The target is a HAD-superfamily hydrolase from Halobacteria.

Target sequence: MTTRSTQKTTNEPTIEPDGEQALLFDMDGVILEGYGTDPDVHTRALHDAVVDLGLEAPLESLSALETYEYTEAFQTTCEDLDLDPADFYALREEYSSKRATERIRDGARGLYTDVDALEELECTHSVGLVSNNYDPTVSFVVEYFGLEAFSFVRGRDLGVEGFRRRKPEPYYIETALEALGLDNGIYVGDRETDLLAAQNAGLVPVLIRRPHNEALEPSVDSYLEIDSIEELLELL

Starting minibinder sequence: SSESLYERNPALAAAFRSMPEEELDNLSYIQKLFALEYYESVVAAPPDDVTDEEIEKAKRMARILKVMLKELEEKRQ

In silico complex, binder last:
Amino acid sequence: MTTRSTQKTTNEPTIEPDGEQALLFDMDGVILEGYGTDPDVHTRALHDAVVDLGLEAPLESLSALETYEYTEAFQTTCEDLDLDPADFYALREEYSSKRATERIRDGARGLYTDVDALEELECTHSVGLVSNNYDPTVSFVVEYFGLEAFSFVRGRDLGVEGFRRRKPEPYYIETALEALGLDNGIYVGDRETDLLAAQNAGLVPVLIRRPHNEALEPSVDSYLEIDSIEELLELL
Amino acid sequence: SSESLYERNPALAAAFRSMPEEELDNLSYIQKLFALEYYESVVAAPPDDVTDEEIEKAKRMARILKVMLKELEEKRQ
Repeated sequence: MTTRSTQKTTNEPTIEPDGEQALLFDMDGVILEGYGTDPDVHTRALHDAVVDLGLEAPLESLSALETYEYTEAFQTTCEDLDLDPADFYALREEYSSKRATERIRDGARGLYTDVDALEELECTHSVGLVSNNYDPTVSFVVEYFGLEAFSFVRGRDLGVEGFRRRKPEPYYIETALEALGLDNGIYVGDRETDLLAAQNAGLVPVLIRRPHNEALEPSVDSYLEIDSIEELLELL
Repeated sequence: SSESLYERNPALAAAFRSMPEEELDNLSYIQKLFALEYYESVVAAPPDDVTDEEIEKAKRMARILKVMLKELEEKRQ
């Protein structure tokens, strides 16, 4: 049986030792325990938004507003209820971020133990956090857990434009590279969309194995695989 | 809140008031949350036109919905 670092890869990339490299990390499943925000958060956030607006939504309209995607049905339903669809979409996400941070404050999600390695990595590299999670949630996590190793921190923008720019689009990773003044490095993620986003941004994709992704077999043909953040200390 | 569902959305409240128990399975997650809010509000502060039989129905519907929602949430874990 082949090692995980060589399994399912045909052209294993090398990490260039020359020049300064960005070390960019996803948040969910890499830094913060668990695959991501509990789906219940989003449904309960929709309830909060409907209640706070005093929205008189018919029973059948509620299901159309529940979608994660900015669909045509969502937009039509908003218009029927006299709501600006883009504004309501962003508002719902604001409520989702609020509930997600409350759950984290209550202990629903902690940090992986190997996150301690970031402080040593920061001694020799620029370390950044880039996540598809909401920027207010990402900012909360960094502040709440005192994650001082990150010199750049970015979640996605609330609203339709932030949703469209999420990974596998390279937009937020490219934003991090610009802010750091760098054009190469790695992106560490726990799922297919992370590896694709790294490729699209011209970075070396790195898959970290966590309990929730043991069965993942990426279709991306060139990436590095690690079992912990600590392994980067040996690779760099 | 200080404002009940049937004050905020009388048509939705009317739909839940007349809803037979067997229709609860057909409700989406968000619809179940609003249904639970409705039935709990009837139990807590019954409107003047709601009968004792309707209050007992609301108690039963709320209990069923709490179980359904707990099961939904456990499966999504």

All structures and binding effects described here are computed, not measured.

## Mutant 1

If R8W/D25K is introduced, the predicted result is a large improvement in binding. In a binder loop, R8 touches only target V51, whereas W8 spreads over V50, V51, G54 and L55. The broad indole plausibly covers this nonpolar patch better than a flexible, charged arginine. Binder position 25, in helix 2, makes no lasting contact before or after, but neither substitution is tested alone. Both are carried forward as the baseline, the best design so far.

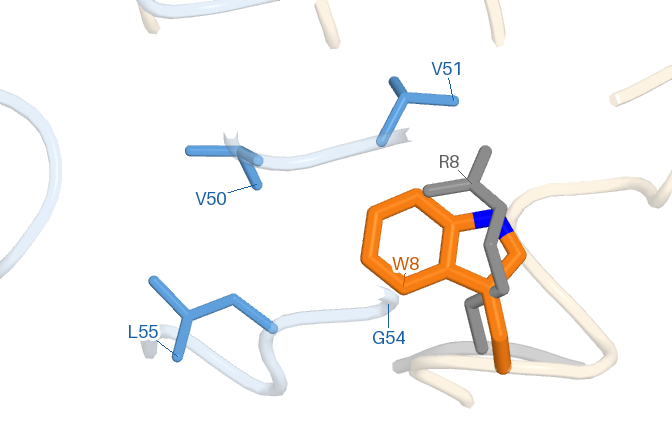
R8W beside target V50, V51, G54 and L55, with the old side chain gray, the new one orange and target residues blue. Here and below, any dashes link polar atoms that lie close in one sampled model; some don't hold up in repeat predictions, and the text doesn't count them.

## Mutant 2

The binder with I30V/E37D/L69I is predicted to bind about as avidly as the baseline. In helix 3, the smaller V30 still meets target T43, L46, L62 and E66, but gives up isoleucine's contact with H47 and its backbone hydrogen bond to E66. Binder D37 keeps glutamate's hydrogen bond to H47 and also rests against that residue, perhaps compensating. In helix 4, I69 grazes target R44, where leucine has no regular partner. The baseline is unchanged.

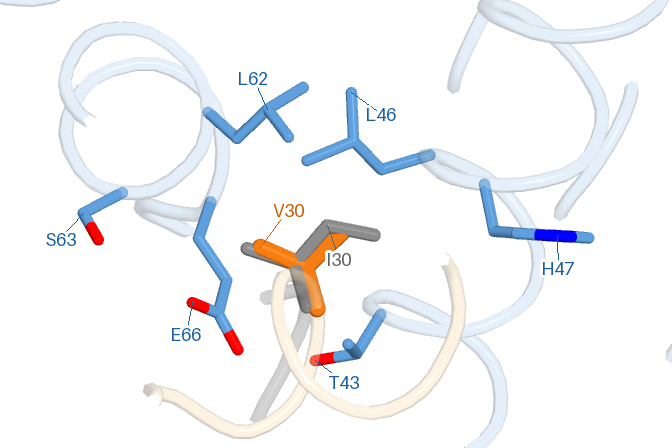
I30V among target T43, L46, H47, L62 and E66.

## Mutant 3

Per the model, F16W/E37L probably impairs recognition severely. The mutant cannot be placed reliably, so its contacts are unknown. In the baseline, F16 of helix 1 lies against target L59, and E37 hydrogen-bonds to target H47. Tryptophan may crowd the first site, and a leucine side chain cannot supply the bond at the second.

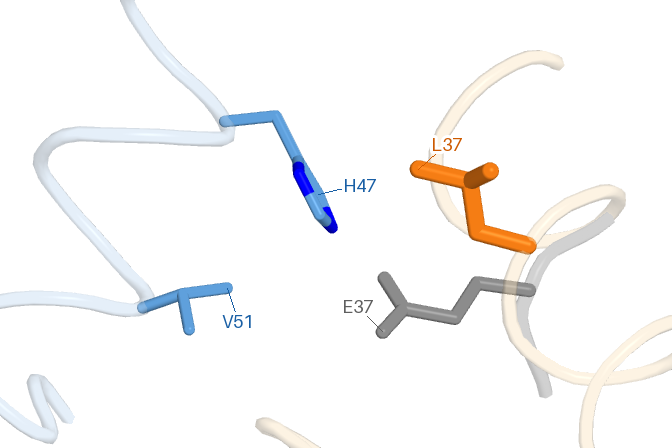
E37L near target H47 and V51.

## Mutant 4

Given E3A/I30V/K32M, the mutant is expected to fall far short of the baseline in binding. Binder positions 3 and 32 stay out of steady contact, while V30 again loses target H47 and the backbone bond to E66. Packing also lapses between binder Q31, F34 and E73 and target L62, V51 and D40, respectively, suggesting a wider loosening of the interface.

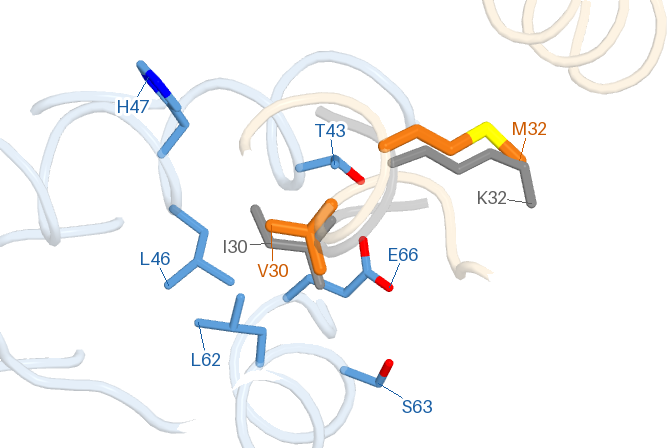
I30V/K32M with target T43, L46, H47, L62 and E66.

## Mutant 5

If S2T/I30V is introduced, the computed verdict is a large impairment of binding. Neither serine nor threonine at binder position 2 engages the target. The losses of mutant 4 recur, and new contacts apparently fail to offset them: binder N9 bonds to the target's L55 backbone, and binder E37 leans on H47. The shared I30V is the likely cause, though it is not isolated.

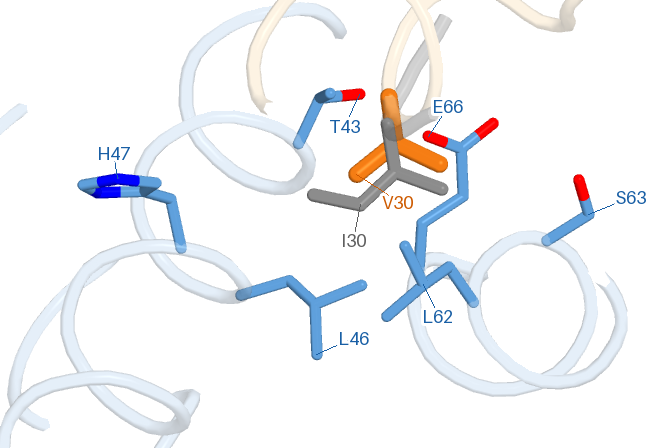
I30V beside target T43, L46, H47, L62 and E66.

## Mutant 6

The binder with I30V/E37D is expected to bind less avidly than the baseline. As in mutant 2, V30 relinquishes target H47 and the backbone bond to E66, while D37 adds packing against H47. The setback is milder than in mutants 4 and 5, consistent with partial compensation by aspartate. Mutant 2 differs only by L69I, which therefore seems helpful here, although its glancing contact hardly explains why.

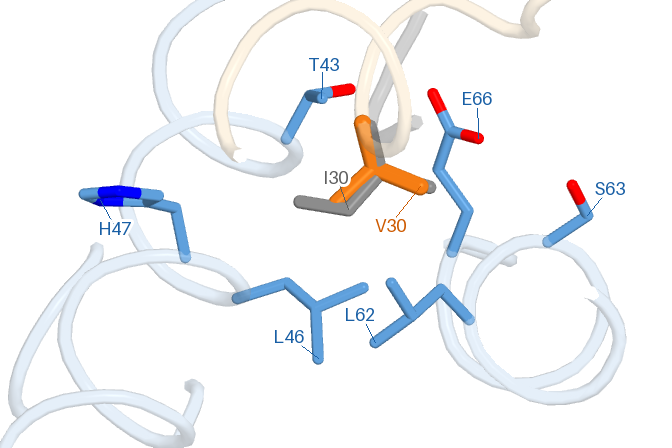
I30V with target L46, H47, L62 and E66.

## Mutant 7

Per the model, N9L/F16T/L33F probably weakens recognition greatly, and no dependable binding arrangement emerges. In the baseline, loop residue N9 touches target E56 and hydrogen-bonds to the A57 backbone. Binder F16 covers target L59, and L33 of helix 3 fits against T43, R44 and H47. Removing the amide at 9, shrinking 16 or enlarging 33 could each be responsible.

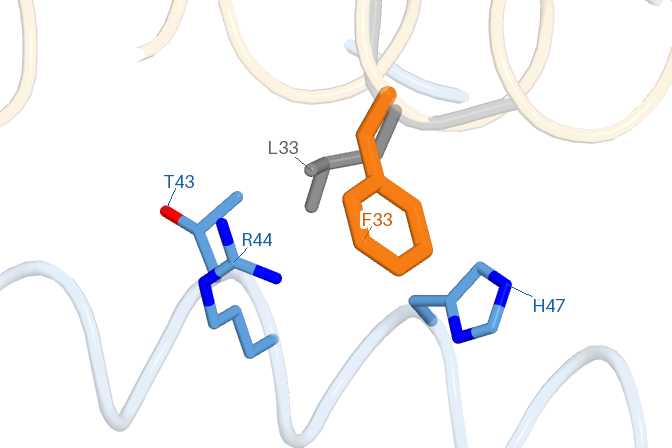
L33F, laid onto the baseline pose, near target T43, R44 and H47.

## Mutant 8

Given A14K/I30V, binding is expected to fall well below the baseline. Position 14, in binder helix 1, has no stable target contact either way. V30 shows its familiar losses at target H47 and E66. Although binder E37 gains packing on H47, N9 loses its bond to target A57, and Q31 and F34 part from target L62 and V51. Again, shortening residue 30 appears to unsettle other contacts.

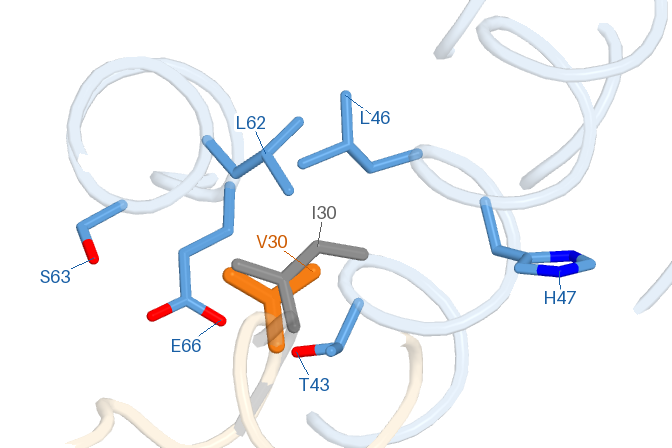
I30V amid target T43, L46, H47, L62, S63 and E66.

## Mutant 9

If W8Y/S28H/I30H is introduced, the prediction is much poorer binding, with no trustworthy geometry for the complex. Tyrosine offers less surface than W8 to the target patch around V50. Histidine at loop position 28 may disrupt serine's hydrogen bond to target S63, and at 30 it brings a polar ring to a site lined by target L46 and L62. Their effects cannot be separated.

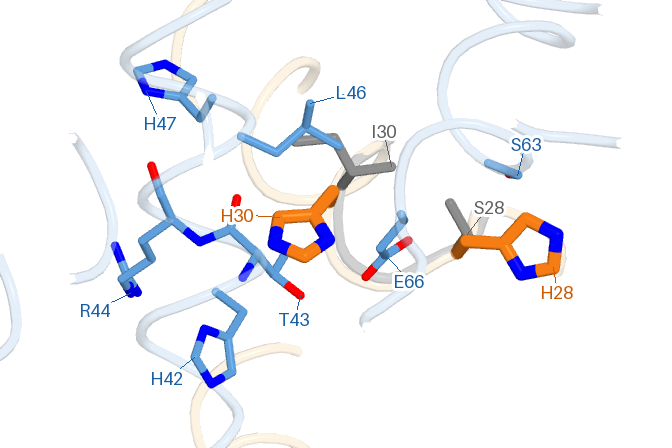
S28H/I30H, superposed on the baseline pose, with target T43, L46, H47, S63 and E66.

## Mutant 10

The binder with I30V/F34Y should, by computation, bind far less avidly than the baseline. Its position on the target is unresolved. Baseline F34, in helix 3, nestles among target H47, V50, V51 and L62. Burying a hydroxyl in this mostly nonpolar site may be costly, on top of any packing sacrificed at binder position 30.

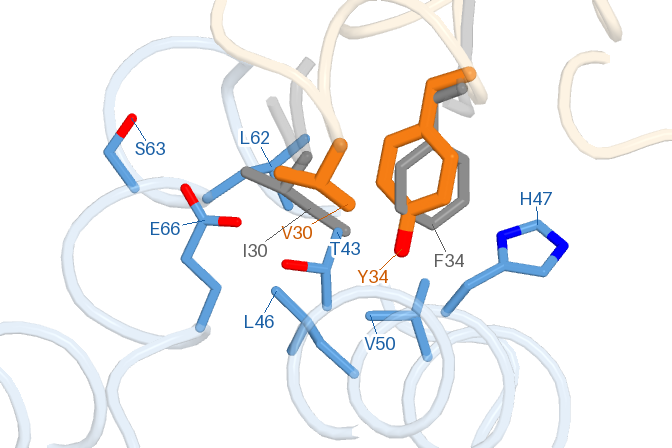
I30V/F34Y with target L46, H47, V50, L62 and E66.

## Mutant 11

Per the model, N9D/I30M/L33F probably damages recognition badly, leaving no credible complex to inspect. Aspartate lacks the amide donor of binder N9 and would put negative charge near target E56. Binder I30 and L33 both adjoin target T43 and H47, where a longer methionine and a bulkier phenylalanine may not fit.

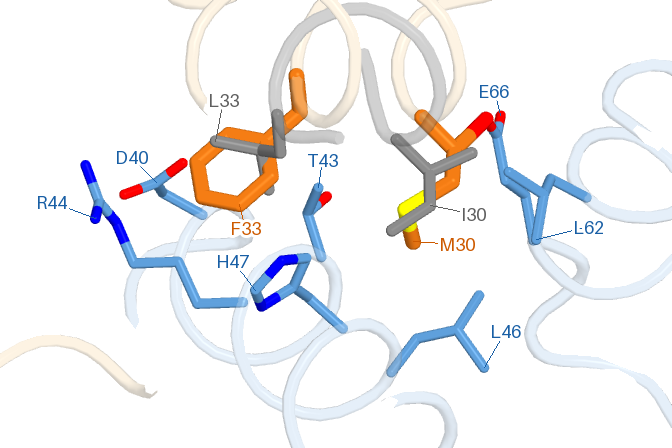
I30M/L33F near target T43, R44, L46, H47 and L62.

## Mutant 12

Given L12V/Q31T, the mutant is expected to trail the baseline in binding by a wide margin. Its contacts cannot be assigned. Baseline Q31, in helix 3, hydrogen-bonds to target S63 and the L59 backbone while lying against L59 and L62, and L12 of helix 1 also meets L59. The shorter, β-branched replacements may not reach these partners.

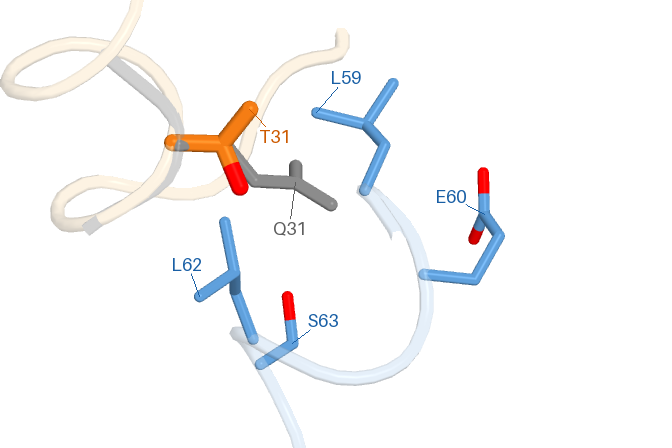
Q31T, laid onto the baseline pose, beside target L59, E60, L62 and S63.

## Mutant 13

If S28Y/Y29S/E37L is introduced, the modelled outcome is a steep loss of binding, without a well-defined complex. Tyrosine adds bulk where binder S28 bonds to target S63, and serine removes the ring that Y29 rests on target D40 and T43. As in mutant 3, L37 cannot hydrogen-bond to target H47 through its side chain, a shared but unproven liability.

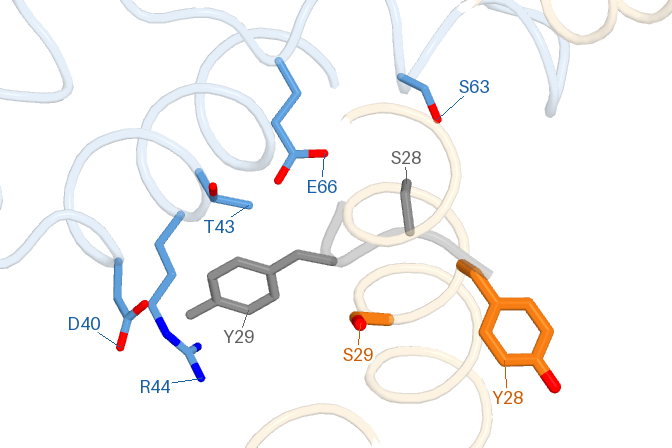
S28Y/Y29S, superposed on the baseline pose, with target D40, T43, R44, S63 and E66.

## Mutant 14

The binder with Y29A/I30V/E37D is predicted to bind more avidly than the baseline. Only Y29A distinguishes it from mutant 6, so alanine earns the credit in this background. In helix 3, A29 keeps target T43 but leaves D40. V30 now retains target H47 and the backbone bond to E66, giving up T43 instead, and D37 both bonds to and touches H47. Binder L27 gains target L59, while S28 loses its bond to S63. Removing the ring may let the helix settle differently. This mutant becomes the baseline.

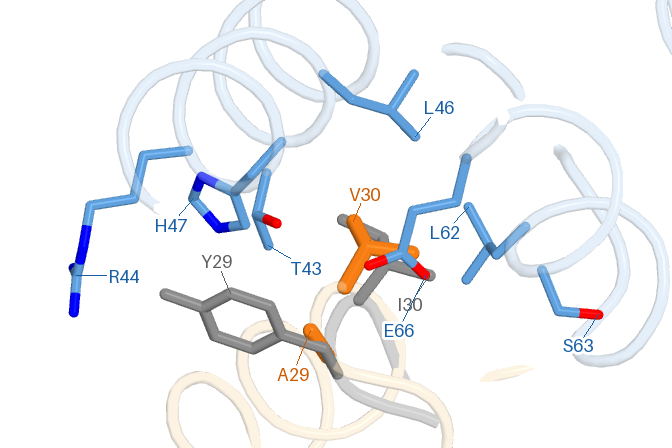
Y29A/I30V with target T43, L46, H47, L62 and E66.

## Mutant 15

Per the model, L12I/A29H probably impairs recognition sharply relative to the new baseline. Binder I12 keeps target L59 but misses L62, and H29 reaches target D40 as well as T43, as tyrosine does. Binder S28 regains its bond to S63, but L27 leaves target L59 and D37 loses its bond to H47. A ring at 29 may reverse the helix's adjustment, although altered branching at 12 could also contribute.

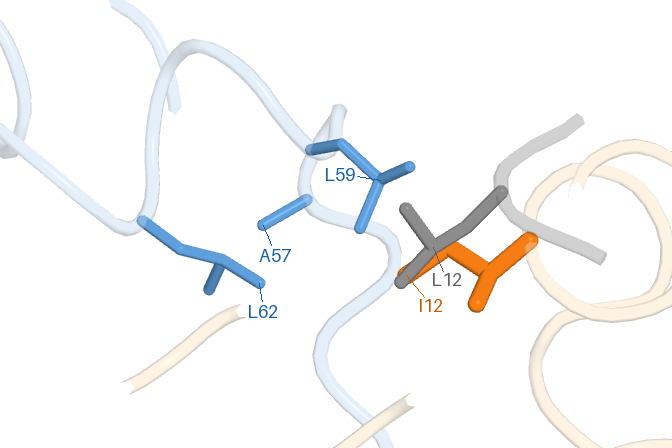
L12I near target A57, L59 and L62.

## What the target favors

The best design overall is mutant 14, which carries R8W/D25K/Y29A/I30V/E37D and is predicted to bind far better than the starting binder.

Final sequence: SSESLYEWNPALAAAFRSMPEEELKNLSAVQKLFALDYYESVVAAPPDDVTDEEIEKAKRMARILKVMLKELEEKRQ

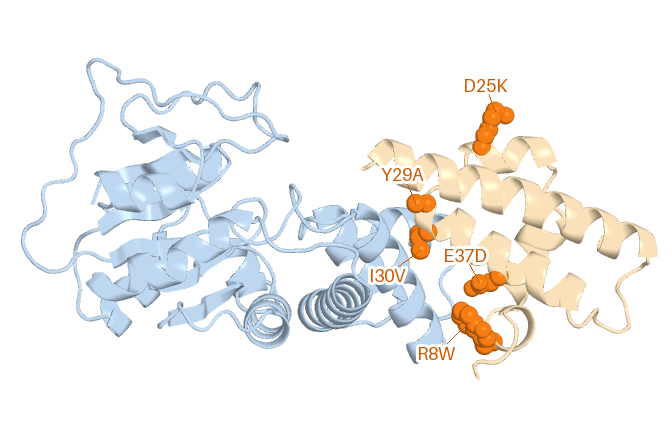
The final complex, with the target pale blue, the binder pale orange and side chains that differ from the start as orange spheres.

The predictions favor a nonpolar face on binder helix 3, with an aliphatic residue at 30, leucine at 33 and phenylalanine at 34 gathered around target H47. They favor tryptophan at 8 over the target patch from V50 to L55, and binder L12, F16 and L27 against target L59. Polar side chains complete the fit: the amides of binder N9 and Q31 bond to the target backbone, and a carboxylate at 37 bonds to H47.

Valine at 30 is favored together with a small alanine at 29 and aspartate at 37, but usually fares poorly otherwise. Leucine at 37, larger rings at 16 or 34, phenylalanine at 33, bulk at 28 and shortened side chains at 12 or 31 all accompany much weaker predicted binding. They are best avoided, with the caveat that each is seen only alongside other substitutions.